# Designing a minibinder against a DUF3783 domain, one candidate at a time

The target is a DUF3783 domain-containing protein from Spirochaetaceae, and the binder is a 94-residue minibinder. The structures and the verdicts on them alike come from a structure prediction model's view of the interface; no experiment has confirmed any of them.

Target sequence: MSTTNEQKYLENKVVIMNGFTHEEIHRVMRAVKQEFEAPRDLIFAMTTEQSLEMKLKDLIVDMSEDHEYLRKNPPKIKSAP

Starting design: SKEERREIWYRVETEVLNLVKELNKEEEEEEEEEKVDIEDVEDHLELMMNSGGEENFEEFGFSLEELKSEEGLKEFVKKIVKFIRKIIRRSRRQ

In the starting model, three of the binder's helices met the target. On helix 1, Lys2, Arg5 and Arg6 formed salt bridges with the target's acidic Asp62, Glu65 and Asp66, while Tyr10, Glu13 and Leu17 lay along its loop at Asn73, Pro75 and Ile77. On helix 2, Glu42, Asp43 and Glu46 paired with the target's Lys33 and Arg40. Leu47 sat among Ile25, Met29, Phe44, Ala45 and Met46, and Asn50 and Ser51 hydrogen-bonded to the backbone of the strand at Phe44 and Met46. Helix 5 rested Phe83, Ile87, Ile88, Arg90 and Ser91 on His22, Glu23 and His26.

Each candidate below was built on the reference, meaning the best design so far, and compared with it. A candidate became the new reference only if it was predicted to be better.

## 1. Glu13→Gly and Leu17→Glu

Both mutations fell on helix 1. Glu13 packed against the target's Pro75, and Leu17 covered Pro75 and Ile77. Together they were predicted to leave binding about unchanged, so the reference stayed. Gly13 hardly reached Pro75, and Glu17 kept only Ile77. Elsewhere, the binder's Thr14 moved onto Pro75 and its Glu39 formed a salt bridge with Arg40, which may have made up for the lost surface.

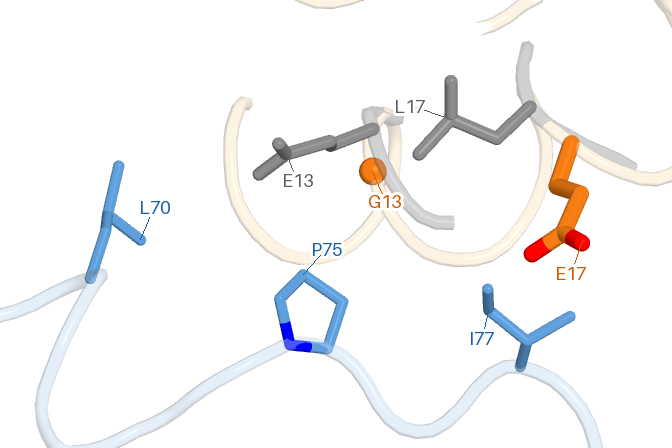
Leu17→Glu and Glu13→Gly on the binder, with target residues Leu70, Pro75 and Ile77; old side chains are gray, new ones orange and the target blue. Here and below, any dashes link polar atoms that lie close in one sampled model; the discussion ignores those that don't recur across predictions.

## 2. Asn18→Trp and Glu22→Trp

Asn18, further along helix 1, packed on the target's Ile77 and hydrogen-bonded to the backbone of Lys78. Glu22 had no steady partner. With both changed to tryptophan, predicted binding was much the same, and the reference stood. Trp18 packed on Ile77 and Lys78 without the hydrogen bond, while Trp22 still found nothing lasting to touch. The larger aromatic surface at 18 probably offset the lost polar contact.

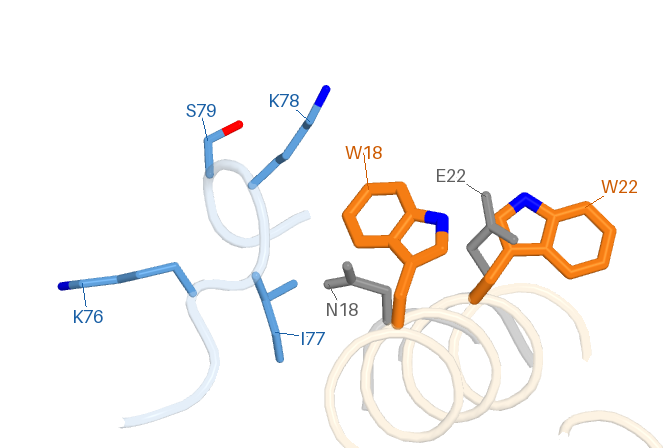
Asn18→Trp and Glu22→Trp on the binder, with target residues Lys76, Ile77, Lys78 and Ser79.

## 3. Glu13→Asp and Gln94→Glu

Glu13 again started out against Pro75. Gln94, in the binder's tail, only brushed the target's Arg27. This pair was predicted to impair binding, and the reference was kept. Glu94 did form a salt bridge with Arg27, but Asp13 made just a slight contact with Lys76. Contacts from Arg6 to Glu65, Leu17 to Pro75 and Asn18 to Ile77 also disappeared. Aspartate's shorter side chain may reach this loop less well, though the two mutations were not separated.

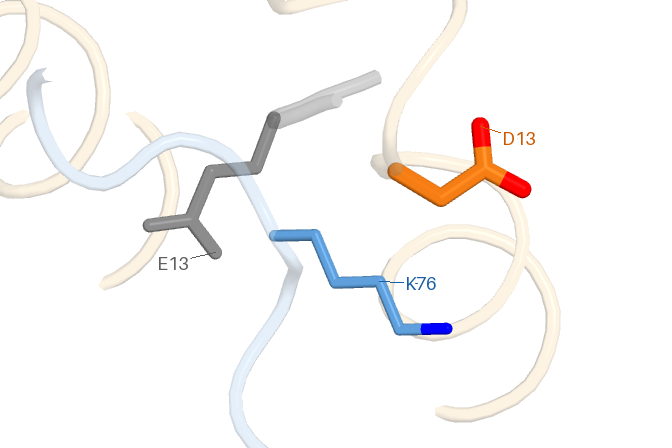
Glu13→Asp on the binder, with the old binder laid onto the new pose and target residue Lys76 shown.

## 4. Met49→Val and Asn50→Lys

These neighbors sit on helix 2. Met49 packed on the target's Asp66 and Leu70; Asn50 hydrogen-bonded to the backbone of Phe44 and touched Ala45. The candidate was predicted to bind about as well as the reference, which remained in place. Val49 held both of methionine's contacts, as a smaller hydrophobic residue plausibly could. Lys50 left the strand and hydrogen-bonded to His67 instead, apparently a fair exchange.

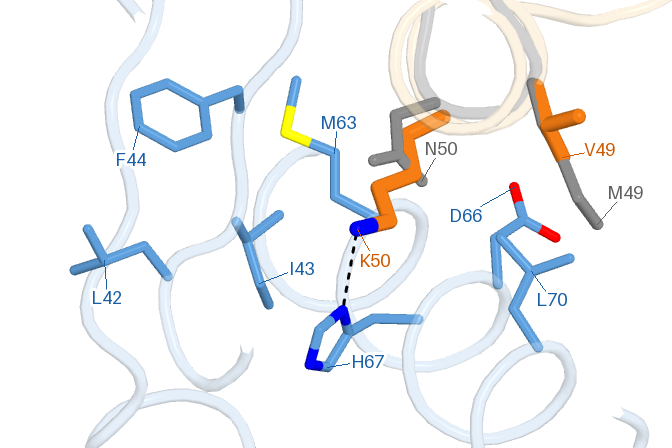
Asn50→Lys and Met49→Val on the binder, with target residues Leu42, Ile43, Phe44, Met63, Asp66, His67 and Leu70.

## 5. Arg5→Ala, Glu13→Arg and Glu46→Asp

Arg5 held a salt bridge with the target's Asp66, Glu46 held one with Arg40, and Glu13 packed on Pro75. Changing all three was predicted to make little difference, so the reference did not move. Ala5 touched nothing steadily, Arg13 only grazed Leu70, and Asp46 swapped its salt bridge for packing on Leu70. Tyr10 gained Tyr69, while His44 shifted from His26 and Met29 to His22. The contacts do not show clearly why two lost salt bridges cost so little.

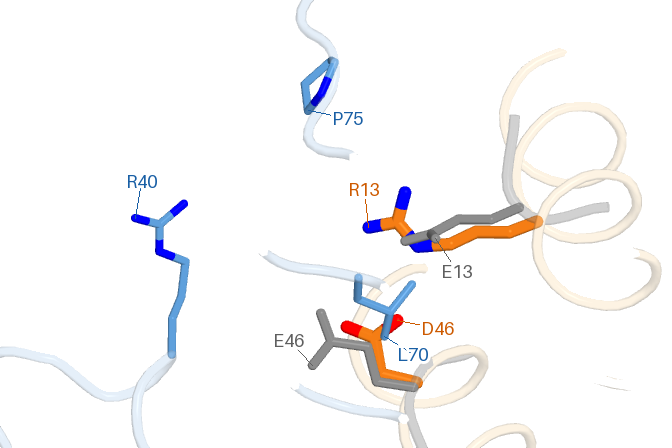
Glu46→Asp and Glu13→Arg on the binder, with target residues Arg40, Leu70 and Pro75.

## 6. Glu42→Leu, Glu46→Asp and Ile87→Lys

Glu42 and Glu46 both formed salt bridges with the target's Arg40, and Ile87 on helix 5 packed on His22. The combination was predicted to impair binding; the reference held. Leu42 still packed on Arg40, but Asp46 met Phe44 and Leu70 only weakly and Lys87 barely reached His22. Glu55 also let go of Thr48. Losing both charge pairs with Arg40 may have hurt, but the harm cannot be pinned on one mutation.

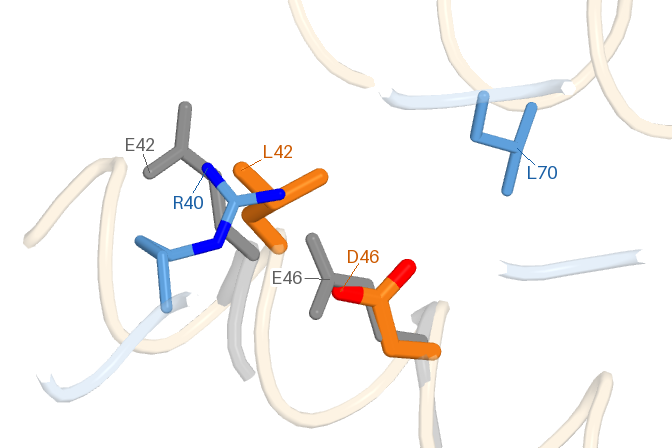
Glu46→Asp and Glu42→Leu on the binder, with target residues Arg40 and Leu70.

## 7. Ser51→Gly and Ile87→Leu

Ser51, on helix 2, packed on the target's Met46 and hydrogen-bonded to its backbone. Ile87 packed on His22. Predicted binding was worse with both changed, leaving the reference as it was. Leu87 kept His22 and added Glu23. Gly51 formed a hydrogen bond to Thr48 through its own backbone, but having no side chain, it could not replace serine's bond to Met46, a likely part of the loss. The binder's Glu55 also ended up near the target's like-charged Glu49.

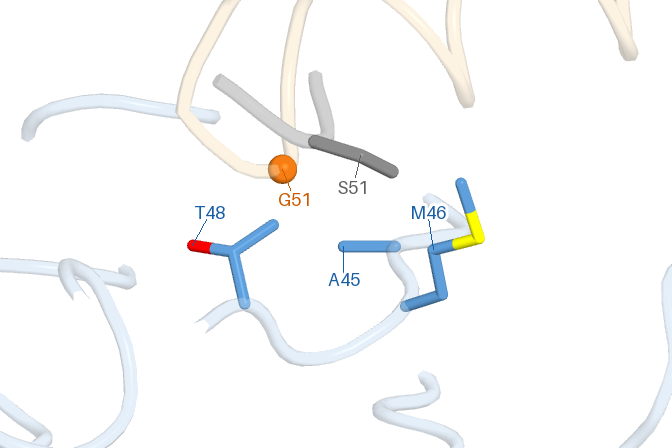
Ser51→Gly on the binder, with target residues Ala45, Met46 and Thr48.

## 8. Arg5→Gln, Glu46→Pro and Ser51→Asn

The reference residues here were Arg5, bridged to the target's Asp66; Glu46, bridged to Arg40; and Ser51, hydrogen-bonded to the backbone of Met46. This candidate was predicted to impair binding severely, and the reference stayed. Gln5 had no steady contact, Pro46 only skimmed Leu70, and Asn51 made loose contacts from Thr48 to Asp62. Two uncharged residues had replaced two salt-bridging ones, which probably contributed, but the shares of the three mutations are unknown.

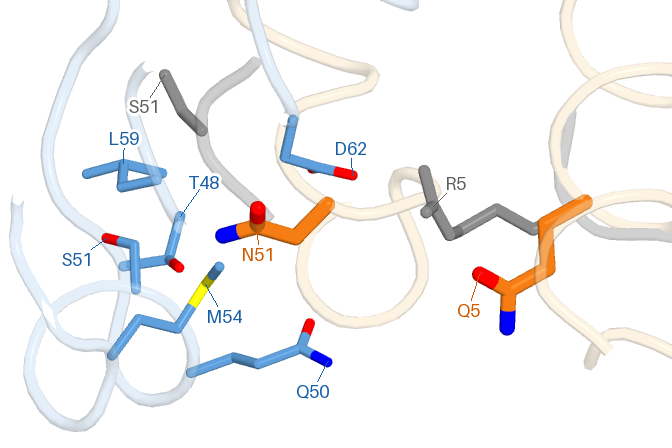
Ser51→Asn and Arg5→Gln on the binder, with the old binder laid onto the new pose and target residues Thr48, Gln50, Ser51, Met54, Leu59 and Asp62 shown.

## 9. Met49→Lys and Ile87→His

Met49 packed on the target's Asp66 and Leu70, and Ile87 on His22. The two mutations together were predicted to impair binding, so the reference carried on. His87 kept His22 and gained a hydrogen bond to Glu23. Lys49, however, had only faint contact with Asp66 and Leu70, and no salt bridge with Asp66 appeared. A charged side chain is probably a poorer partner for Leu70 than methionine was.

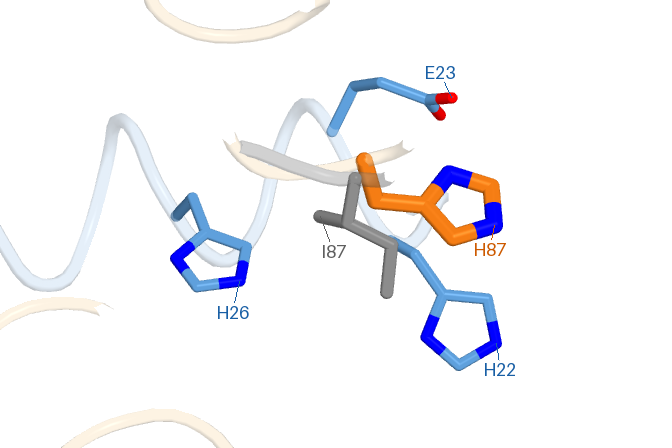
Ile87→His on the binder, with target residues His22, Glu23 and His26.

## 10. Glu13→Arg and Ser91→Ala

Glu13 packed on the target's Pro75. Ser91, on helix 5, hydrogen-bonded to the backbone of Glu23 and packed on His26. With both changed, the candidate was predicted to improve binding and became the new reference. Arg13 now covered Leu70 as well as Pro75, and Ala91 traded its hydrogen bond for packing on Glu23 and His26. Arginine's longer side chain may explain the wider reach at 13, but the gain belongs to the pair.

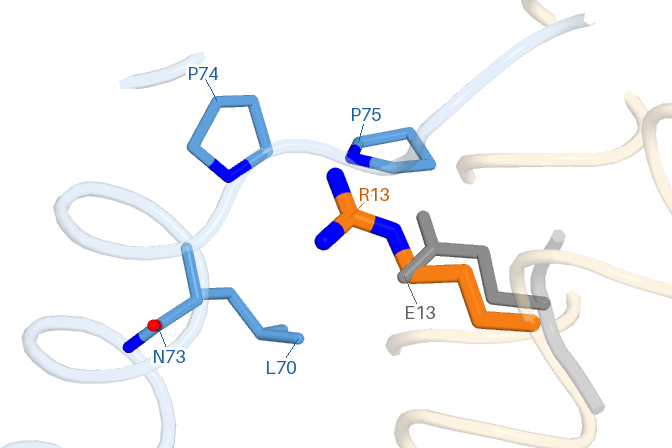
Glu13→Arg on the binder, with target residues Leu70, Asn73, Pro74 and Pro75.

## 11. Asp37→Gln and Asn50→Lys

In the new reference, Asp37, in a binder loop, made a salt bridge with the target's Arg30. Asn50 bonded to the backbone of Phe44 and packed on Ala45 and Met63. Predicted binding hardly changed, and the reference was retained. Gln37 had no steady contact, and Lys50 again turned to His67. His44 moved from His26 toward His22 and Ile25. The new bond to His67 may have balanced what was lost.

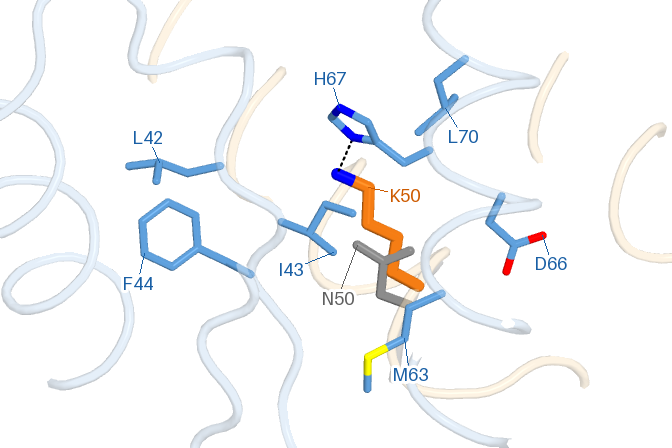
Asn50→Lys on the binder, with target residues Leu42, Ile43, Phe44, Met63, Asp66, His67 and Leu70.

## 12. His44→Met and Gln94→Tyr

His44, on helix 2, hydrogen-bonded to the target's His26 and packed on His26 and Met29. Gln94 hydrogen-bonded to Arg27. The swap was predicted to impair binding, and the reference stayed put. Met44 packed on His26 alone, Tyr94 packed on Arg27, and Leu47 lost Met46. Two polar side chains had given up their hydrogen bonds, a plausible source of the loss.

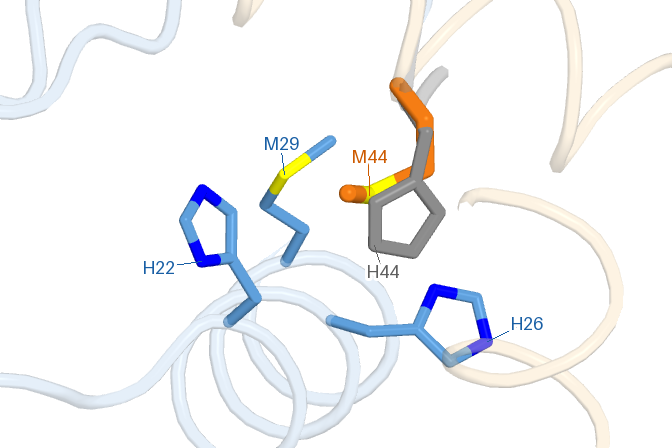
His44→Met on the binder, with target residues His22, His26 and Met29.

## 13. Leu47→Phe, Met49→Val and Arg92→Asn

Leu47 filled the patch formed by the target's Ile25, Met29, Phe44, Ala45 and Met46. Met49 packed on Asp66 and Leu70, and Arg92 had no steady contact. The trio was predicted to be on a par with the reference, which was not replaced. Phe47 kept the whole patch and added Met17, Val49 kept both its partners, and Asn92 hydrogen-bonded to Arg30. Several neighbors loosened, however: Asp43 and His44 lost Met29, and Asn50 lost Ala45. That may be why the larger ring brought no net gain.

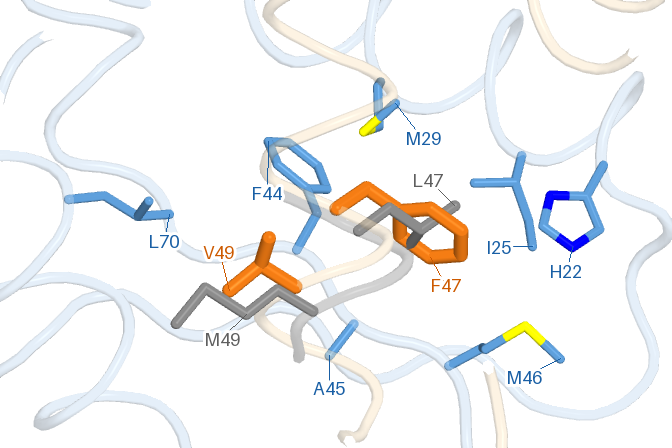
Leu47→Phe and Met49→Val on the binder, with target residues His22, Ile25, Met29, Phe44, Ala45, Met46 and Leu70.

## 14. Asp43→Glu and Leu47→Glu

Asp43 packed on the target's Met29 and Lys33 and formed a salt bridge with Lys33, beside Leu47 in its hydrophobic patch. Predicted binding suffered, and the reference was unchanged. Glu43 preserved the salt bridge but not Met29. Glu47 hydrogen-bonded to the backbone of Met46 yet lost its packing on Ala45 and Met46, and His44 released His26. A negative charge is likely a poor fit among such greasy side chains.

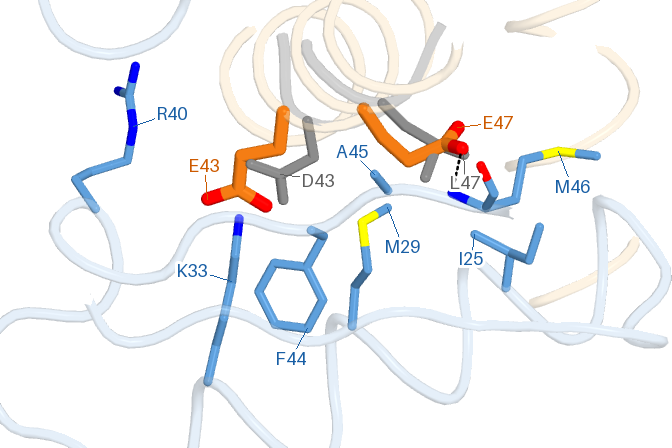
Leu47→Glu and Asp43→Glu on the binder, with target residues Ile25, Met29, Lys33, Arg40, Phe44, Ala45 and Met46.

## 15. Glu42→Leu, Met49→Val and Gly53→Pro

Glu42 formed a salt bridge with the target's Arg40, Met49 packed on Asp66 and Leu70, and Gly53, on helix 3, had no steady contact. This combination was predicted to improve binding and took over as the reference. Leu42 packed on Arg40, Val49 kept both partners, and Pro53 just grazed Asp66. Arg5 gained a salt bridge with Asp62, and Arg13 gained packing on Pro74 and a hydrogen bond to the backbone of Leu70. Those helix 1 gains may account for the improvement, but no single mutation can be credited.

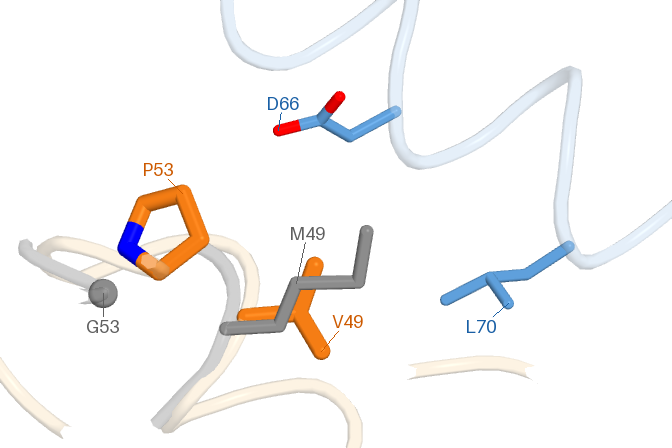
Met49→Val and Gly53→Pro on the binder, with target residues Asp66 and Leu70.

## 16. Tyr10→Trp, Glu39→Gln and Glu55→Asp

Tyr10 packed on the target's Asn73, and Glu55 on Gln50. Glu39 formed a salt bridge with Arg40 and, through its own backbone, a hydrogen bond to it. The three mutations were predicted to impair binding badly, and the reference survived. Trp10 reached Lys76 and bonded to the backbone of Asn73 and Pro74, and Asp55 hydrogen-bonded to Gln50. But Gln39, now uncharged, lost Arg40 altogether, and Arg5 lost Asp62. The missing charge pairs are a likely factor, not a proven one.

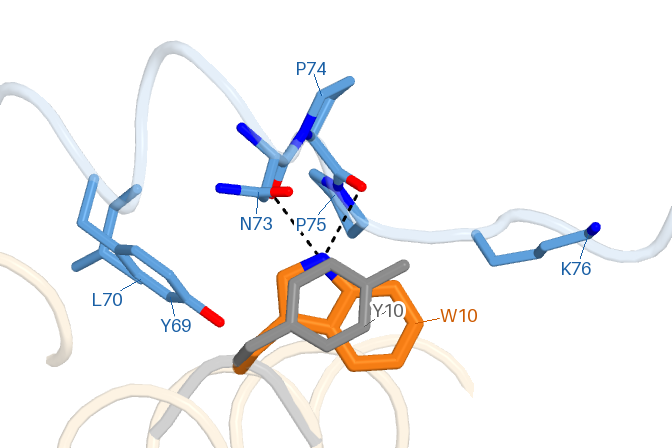
Tyr10→Trp on the binder, with target residues Tyr69, Leu70, Asn73, Pro74, Pro75 and Lys76.

## 17. Arg13→Thr, Glu55→Trp and Ile87→Tyr

Arg13 now hydrogen-bonded to the backbone of the target's Leu70 and Asn73 and packed on Leu70, Pro74 and Pro75. Glu55 packed on Gln50, and Ile87 on His22. A large drop in binding was predicted, so the reference was kept. Trp55 touched Met46 and Thr48, and Tyr87 added Glu23, but Thr13 retained only Pro75. Threonine is probably too short to replace arginine's contacts, though the other two mutations may share the blame.

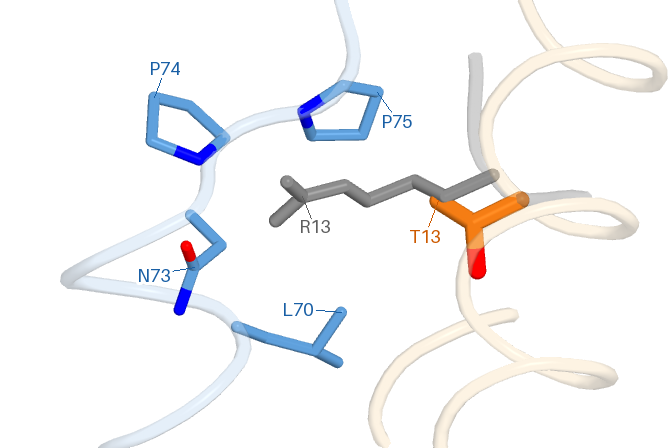
Arg13→Thr on the binder, with target residues Leu70, Asn73, Pro74 and Pro75.

## 18. Glu27→Leu and Ile87→Thr

Glu27, on helix 1, had no steady contact, and Ile87 packed on the target's His22. Predicted binding came out about even, and the reference stayed. Leu27 remained without a partner, and Thr87 still packed on His22, which fits the small effect.

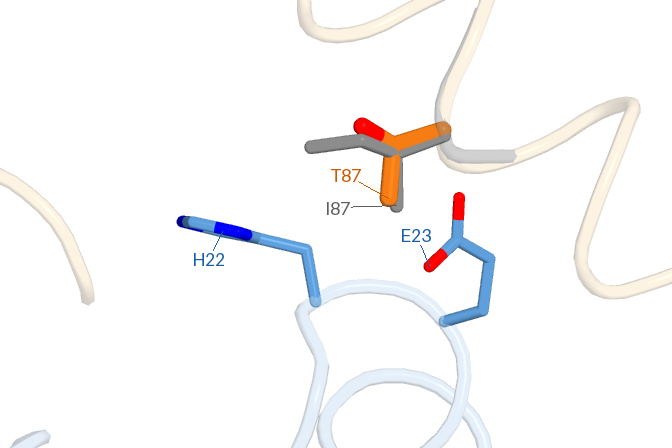
Ile87→Thr on the binder, with target residues His22 and Glu23.

## 19. Tyr10→Val, Arg13→Lys and Asn50→His

Tyr10 packed on the target's Asn73, Arg13 held its broad set of loop contacts, and Asn50 packed on Ile43 and Ala45 while bonding to the backbone of Phe44. The candidate was predicted to match the reference without passing it, so nothing was carried forward. Val10 packed on Tyr69, Leu70 and Asn73. Lys13 kept only Pro75, while His50 kept asparagine's contacts and added Met63 and His67. Gains at 10 and 50 may have offset the loss at 13.

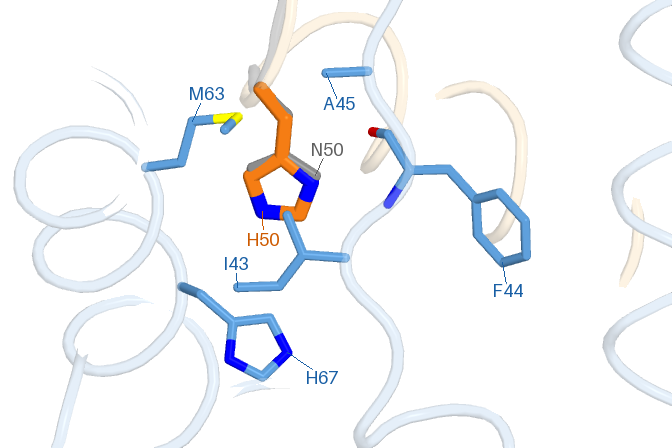
Asn50→His on the binder, with target residues Ile43, Phe44, Ala45, Met63 and His67.

## The best design

The overall best was the candidate from section 15. It carries Glu13→Arg, Glu42→Leu, Met49→Val, Gly53→Pro and Ser91→Ala, and its binding is predicted to be far better than the starting design's.

Final design: SKEERREIWYRVRTEVLNLVKELNKEEEEEEEEEKVDIEDVLDHLELMVNSGPEENFEEFGFSLEELKSEEGLKEFVKKIVKFIRKIIRRARRQ

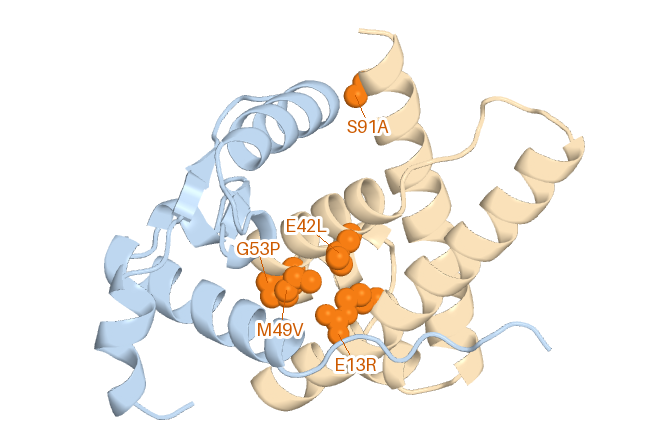
The whole final complex, with the target in pale blue, the binder in pale orange and the side chains that differ from the start as orange spheres.

## What this target wants from a binder

The predictions favor a binder with basic residues at the start of helix 1, facing the target's Asp62, Glu65 and Asp66. Arg5 alone may be expendable, since losing it went with both a level result and a very poor one. Position 13 seems to suit a long, positively charged side chain along Leu70 to Pro75; the candidates with aspartate or threonine there fared worse.

On helix 2, position 47 calls for a hydrophobic residue, leucine or phenylalanine, against Ile25, Met29 and Phe44, and position 49 for a compact one beside Leu70. A charge at either is best avoided. Ser51 and His44 look worth keeping, as every candidate that changed them was predicted to be worse. Position 50 is tolerant: lysine and histidine both held level. Acidic residues suit Lys33 and Arg40, yet not every one is needed, because leucine at 42 was part of the best design.

On helix 5, Ile87 can apparently become threonine, while the candidates with lysine, leucine, histidine or tyrosine there all did worse, always alongside other mutations. Because mutations came in groups throughout, these lessons are leads to test one at a time.